How can a small protein grip a surface that mixes exposed backbone, hydrophobic side chains and charges? A site on a LysR-family DNA-binding transcriptional regulator from Pseudomonadota poses this problem, since each kind of group needs a different partner in exchange for the water it gives up. Every structure and binding effect described here is computed rather than measured.

The target sequence is: MSLGSYEVFVAIVERGSLAAAAQQLNLSPSAVSHALAAFEQSLGFSLFIRGRTGVRLTAGGEELLLTVREVLQANEKLRQHVAQLQGLETGTVTIGTISSVSVMWMPSIIRSFKERFPRIKIVIEQGGYDDVTDGILKNRVDLGFVTSPGAPGLELIPLYADPLLCITPQAFEPLNKAYMTVAELSKTNVVMQREDCGKDLHQLLNIHKVVVRACAKAVDDAAIIAMVESGLGVSVIPRLALQHYQTTAQVFPFAPPESRAIALASLGYEALSPAAREMHDQIVRYVTHWATHQ

The starting minibinder, of 82 residues, is: MDDDFQIEIRFPYSDGDGPNASYLFAFVLDDEFRLIVAELSLGDQTTEVDVDDDDVRVEDDDDLPADDAESALRLLRALLRR

The two are predicted to dock like this:
């Protein structure tokens, strides 16, 4: 068994086909196919089922993937340590993000990081909180943004308590005219987040045990805003997400205040590669400074 | 160009022919955050990302999830506008 075999295996998983993995690895498709076949032979079982449109993991492949990623992550740490001893700053850091963070924080973080580390490759895996958590726990992602409290096994650094805000059509009037309560949402039509795209509103309603009339499901914040502006219903958006949109919707705070607690998650600072530690520190430094000017 | 850097944006893929596969947007930017290369891929399919006057769009394709594409393009637009 060799690191090259592990890299082939993970590339096929990440790209969904041998041809796409070959392109990523700068190998021929036949070289990838031969490497995979040799690896499966050395294991004594198959890792993939080959179909008409690509490959799928076997049960054995799914189990092995977790351990193979641990080995590759440890090897990346070793490579970065060797590079540091040589006076070179190279490597890859993979960051799990959510859409509001990607737009509002990541551009400045990336620019500042690249000024110091131009040869470190940055990979962003964007999804919801569960996608980021899963990526960290499975060693697919080095660090990422989640909401507190996080899953067991994660180390969290608190970053920012991001207010949740109610957005409404122009004609809508809250009972108290200046704010909404979460209970009031039960008397409205509510534009919901599609669950695979966001959970903040679902979690807010669940915590308060409020049931609403879901009038639509939106795939992202822009769709939520557009549906609210059209008069379809009200919704809830984190302030960080709302800040980069121009909108005619009314915006009301909740009383009592509601927020999401954004945190930076990893398997632990000491478990991070040198490149991931530098990114971790850049993120904490940037968000801490940004938050004091909000 | 030694100072070029690559940003890859992956969207986790929970269904289809490959578990844990990702839609991949690959962008290569120079040190001034100008776009050099933009591609979108899933499996063997690659679609060029159209860039026009600092605006980026993906041509419609039945095999691509439009909402994920729009999400990736928002990050790219934020990077390009500095």
């Amino acid at each position: 068994m060799s690191l090259g075999s592990y890299e082939v295996f993970v590339a096929i998983v990440e790209r969904g086909s041998l041809a796409a993995a070959a392109q990523q690895l700068n190998l021929s498709p036949s070289a990838v196919s031969h490497a995979l076949a040799a690896f499966e032979q050395s294991l004594g079982f198959s890792l993939f089922i080959r179909g008409r449109t690509g490959v799928r993991l076997t049960a054995g492949g799914e189990e092995l993937l977790l351990t193979v990623r641990e080995v590759l992550q440890a090897n990346e740490k070793l490579r970065q340590h060797v590079a540091q001893l040589q006076g070179l700053e190279t490597g890859t850091v993979t960051i799990g993000t959510i859409s509001s963070v990607s737009v509002m924080w990541m551009p400045s973080i990336i620019r500042s990081f690249k000024e110091r580390f131009p040869r470190i490759k940055i990979v962003i895996e964007q999804g919801g909180y569960d996608d980021v958590t899963d990526g960290i726990l499975k060693n697919r992602v080095d660090l990422g943004f989640v909401t507190s409290p996080g899953a067991p096994g994660l180390e969290l650094i608190p970053l920012y308590a991001d207010p949740l805000l109610c957005i409404t059509p122009q004609a809508f009037e809250p009972l108290n005219k200046a704010y909404m309560t979460v209970a009031e949402l039960s008397k409205t039509n509510v534009v919901m987040q599609r669950e695979d795209c966001g959970k903040d509103l679902h979690q807010l309603l669940n915590i308060h045990k409020v049931v609403v009339r879901a009038c639509a499901k939106a795939v992202d914040d822009a769709a939520i805003i557009a549906m609210v502006e059209s008069g379809l219903g009200v919704s809830v958006i984190p302030r960080l997400a709302l800040q980069h949109y121009q909108t005619t919707a009314q915006v009301f705070p909740f009383a009592p205040p509601e927020s999401r607690a954004i945190a930076l998650a990893s398997l632990g600072y000491e478990a991070l590669s040198p490149a991931a530690r530098e990114m971790h520190d850049q993120i904490v430094r940037y968000v801490t400074h940004w938050a004091t000017h909000q | 160009m030694d100072d070029d850097f690559q940003i890859e944006i992956r969207f986790p893929y929970s269904d289809g022919d490959g578990p844990n596969a990702s839609y991949l947007f690959a962008f290569v930017l120079d040190d001034e955050f100008r776009l050099i290369v933009a591609e979108l891929s899933l499996g063997d399919q690659t679609t060029e990302v159209d860039v026009d006057d600092d605006d980026v769009r993906v041509e419609d394709d039945d095999d691509l999830p439009a909402d994920d594409a729009e999400s990736a393009l928002r990050l790219l637009r934020a990077l390009l506008r500095r």

The binder's first strand pairs with the target backbone at I124 and Q126, while its helix lies against target V103, P107 and I110. Each design is made from, and compared with, the best one so far, called the template.

The first design carries E8M, P19I, D44E and R74L. In the template, E8 forms a salt bridge with target K121, P19 rests on target L57, D44 hydrogen-bonds to target S17, and R74 lies against target V103. For this variant, the predicted strength of binding shrinks. No reliable bound arrangement emerges. Methionine cannot keep the salt bridge, which is one possible cause among several.

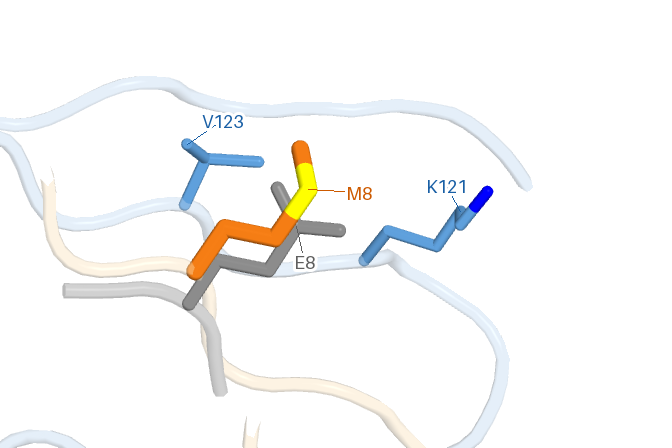
E8M is shown near target K121 and V123, with the old side chain gray, the new one orange and target residues blue. Only one of the repeated predictions is pictured each time, with dashes for its possible hydrogen bonds; the discussion ignores those that don't recur across predictions.

The next design pairs F11V with A21Q. Binder F11 lies against target Q126, and A21 only grazes target V13, E14 and G16. Predicted binding strength seems level with the template, which is retained. V11 has little contact with target Q126 and Q21 merely brushes target T53, so the aromatic ring may be dispensable.

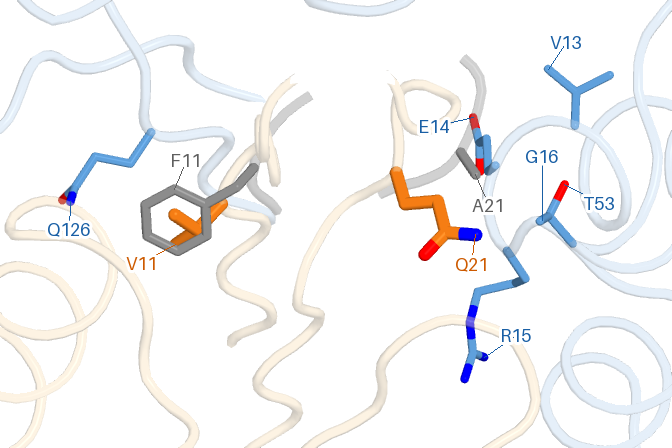
A21Q and F11V are shown with target V13, E14, R15, G16, T53 and Q126.

R10D and R82Q replace two arginines. Binder R10 forms a salt bridge with target E14 and lies across target V123 and E125, while R82 meets target R111. The computed effect on binding is a large reduction, and the binder cannot be placed with confidence. An aspartate near two target glutamates plausibly turns attraction into repulsion, although R82Q may contribute.

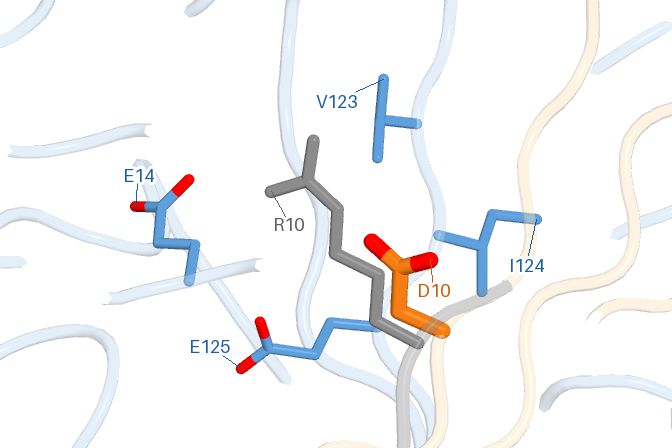
R10D is shown with target E14, V123, I124 and E125.

F5M and A78R alter residues that rest on target K114 and P107, respectively. With these mutations, the modelled binder appears to bind more tightly, and it becomes the template. M5 now also reaches target P118. R78 covers target V103 and P107 and hydrogen-bonds to the V103 backbone. Arginine may suit this spot because its hydrocarbon stem covers nonpolar surface while its tip finds a carbonyl, but either mutation could supply the gain.

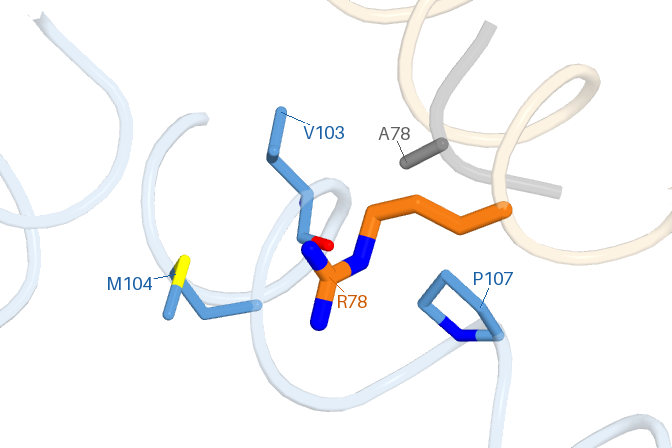
A78R is shown with target V103, M104 and P107.

Q6M, E8D, L80N and R82K come next. Binder Q6 and E8 both contact target K121 and pair with the target strand, while L80 and R82 lie near target R111. Predicted binding comes out much weaker than for the template. Without a dependable structure, the contacts cannot show which mutation is responsible.

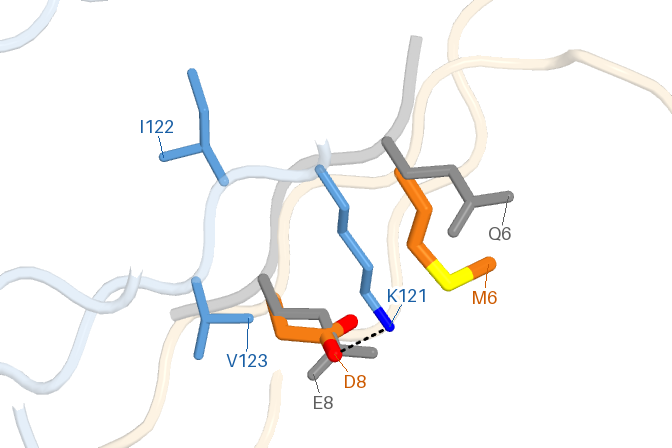
E8D and Q6M are shown with target K121, I122 and V123.

E8D returns with N20F, F33N and S71F. Besides the salt bridge from E8, the template has N20 skimming target V13 and L57, F33 against target R111, K114 and E115, and S71 hydrogen-bonded to target Q126. The computed strength of binding persists, and the template stays. D8 keeps the bridge to target K121, so the shorter acid can be accommodated. F20 settles on target V13, G16 and L57, and F71 on target S102 and V103, perhaps offsetting the packing lost with F33.

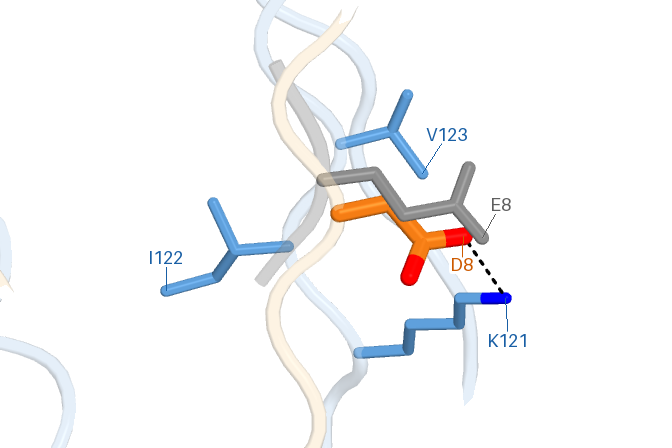
E8D is shown with target K121, I122 and V123.

Another design combines I9V, S22A, F33L and L79A. Binder I9 contacts target I124, S22 grazes target E14, F33 covers target R111, K114 and E115, and L79 meets target I110. Predicted binding strength seems far lower than for the template, with no trustworthy placement of the binder. All four side chains become smaller, which suggests a cumulative loss of packing at the interface or within the binder.

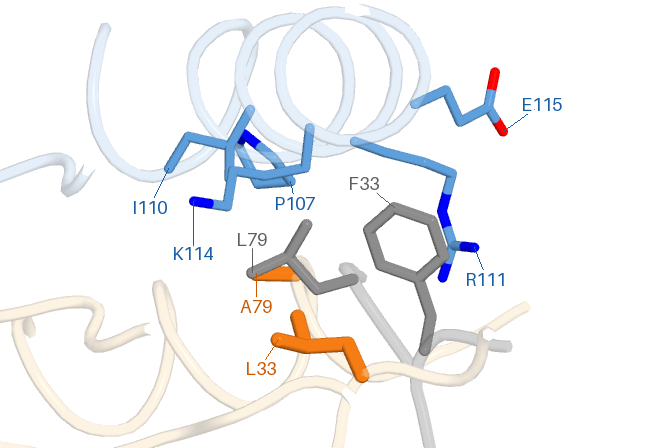
L79A and F33L are shown with target P107, I110, R111, K114 and E115.

Q6P, P19N, D68Y and R82P are introduced together. Binder Q6 contacts target K121 and the I122 backbone, P19 now has no lasting partner, D68 brushes target Q126, and R82 sits near target R111. The predicted effect on binding is an improvement, and all four enter the template. P82 rests against target R111, whereas P6 and N19 make only glancing contacts and Y68 makes no steady one. Relief of repulsion between the two arginines is a reasonable explanation, though it is not tested alone.

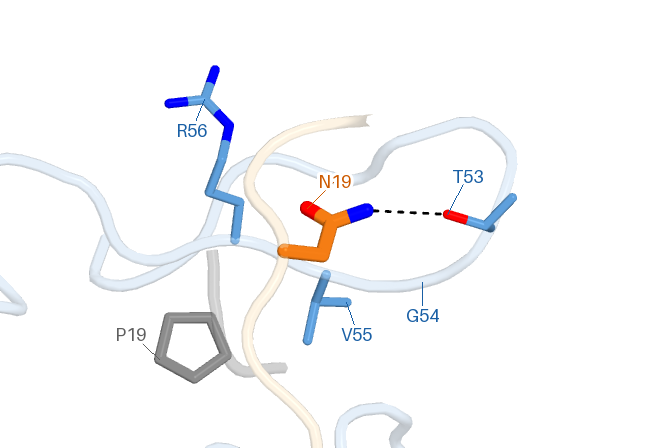
P19N is shown with target T53, G54, V55 and R56, with the old binder laid onto the new pose.

The following design carries M5L, P6E, F33G and D67E. Binder M5 and F33 both contact target K114, P6 skims the target strand, and D67 abuts target D220. The modelled binder appears to bind less tightly. L5 adds contact with target I110, E6 remains marginal, and E67 stays beside target D220. G33 offers no packing and the binder helix loses contacts with target V103, P107 and H244, either of which might account for the decline.

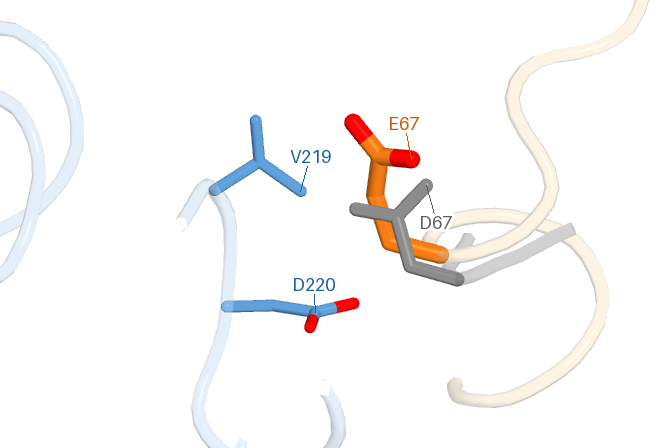
D67E is shown with target V219 and D220.

I7L and D17N change lightly engaged residues, with I7 near target I110 and I122, and D17 near target T53 and R56. Computed binding comes out weaker than for the template. L7 nonetheless sits more firmly against both isoleucines, and N17 still brushes target R56, so the contacts do not explain the loss.

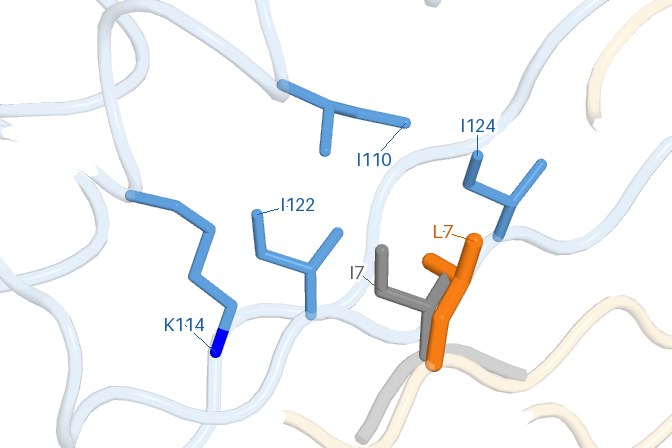
I7L is shown with target I110, K114, I122 and I124.

M5F and P82R restore starting residues, alongside F11I and L64V. Binder M5, F11 and P82 contact target K114, Q126 and R111, respectively, and L64 has no regular partner. The predicted strength of binding shrinks sharply. F5 shifts to target P118 and R119, I11 scarcely reaches target Q126, and R82 again puts a positive charge beside target R111. The result fits a preference for methionine at 5 and proline at 82 without separating their contributions.

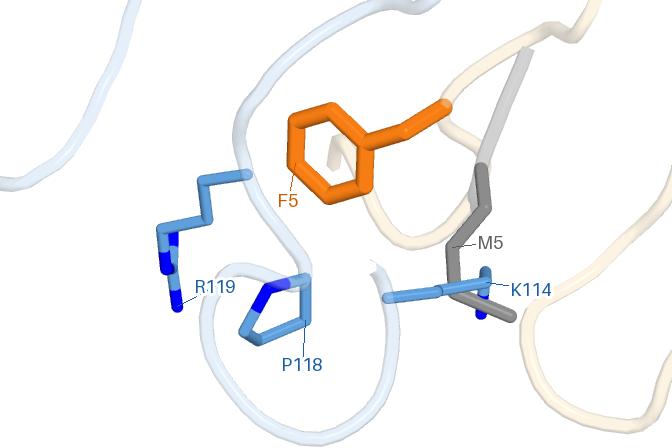
M5F is shown with target K114, P118 and R119.

I7V is paired with A21R. Binder I7 lightly touches target I110 and I122, and A21 grazes target E14. In the model, this binder appears to bind more tightly, and it becomes the template. V7 settles against target I110, while R21 just reaches target T53. Valine, unlike leucine, keeps the β-branching that favors a strand, and it may fit more easily than isoleucine. The added positive charge on an acidic binder could also matter.

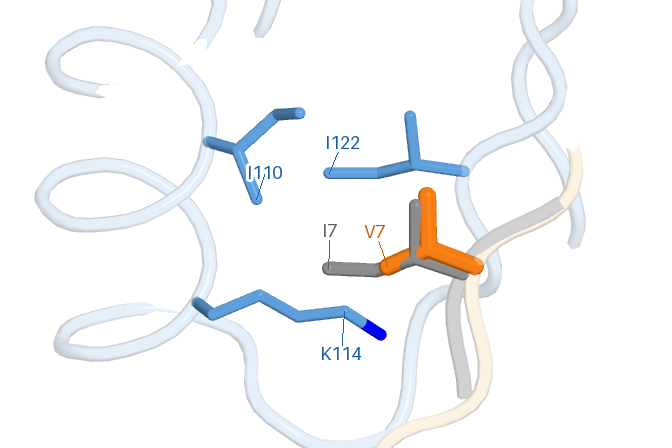
I7V is shown with target I110, K114 and I122.

D2P and E70D follow. Binder D2 has no consistent target contact, and E70 brushes target Y245. The computed effect on binding is neutral, and the template is kept. Both positions stay as loosely engaged as before, which probably explains their tolerance.

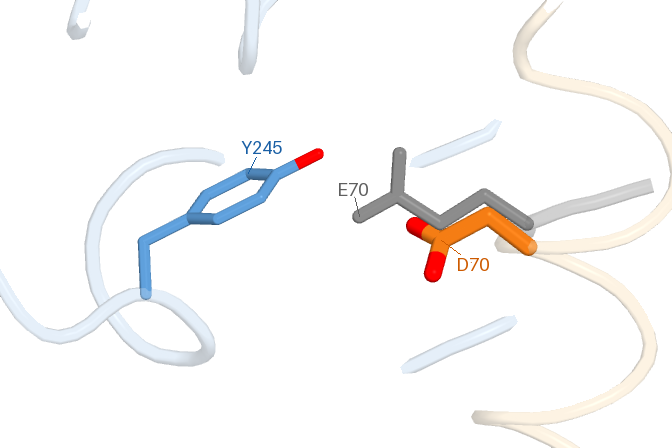
E70D is shown with target Y245.

D67E is then combined with Y13F, L29I and Q45D. Of the old residues, only D67 steadily contacts the target, at the like-charged D220. The modelled binder appears to hold the target more tightly, and all four mutations are kept. E67 remains near target D220 but now hydrogen-bonds to target S99, and binder R21 gains a hydrogen bond to the backbone of target T53. The longer acid may help, yet it made no such bond in the earlier, weaker design, so the other mutations may act indirectly.

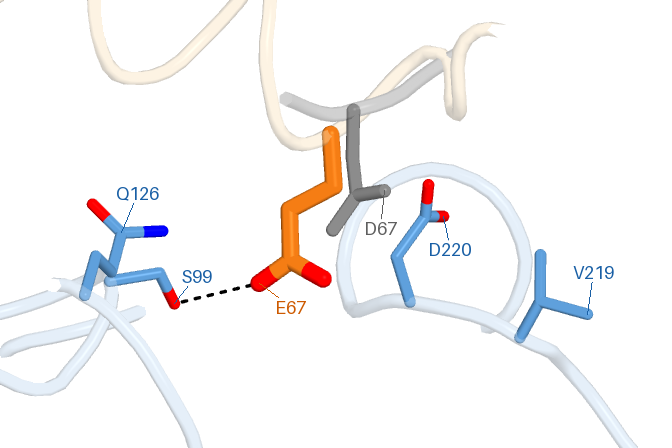
D67E is shown with target S99, Q126, V219 and D220.

This design is the best overall, with a confidently modelled interface and predicted binding far stronger than at the start. Its sequence is: MDDDMPVEIRFPFSDGDGNNRSYLFAFVIDDEFRLIVAELSLGDDTTEVDVDDDDVRVEDDDDLPAEYAESALRLLRRLLRP

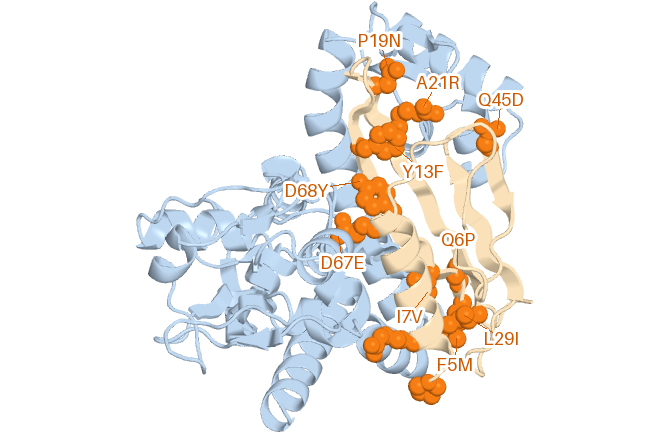
The whole final complex is shown with the target pale blue, the binder pale orange and side chains that differ from the start as orange spheres.

The predictions favor a binder strand that pairs with the target backbone from I122 to Q126 and matches the neighboring charges, with an acid at binder position 8 for target K121 and arginine at 10 for target E14. Nearby, they favor a flexible methionine at 5 against target K114 and P118, and a compact valine at 7 against target I110.

Against the target helices, the favored binder offers leucines at 75 and 79, phenylalanine at 33, and arginines at 74 and 78 that both pack and donate hydrogen bonds. An uncharged proline at 82 faces target R111, and glutamate at 67 can reach target S99. Because the mutations come in groups, each preference is an inference. The changes to avoid appear to be an acid at 10, a positive charge beside target R111, and the trimming of several hydrophobic contacts with nothing to replace them.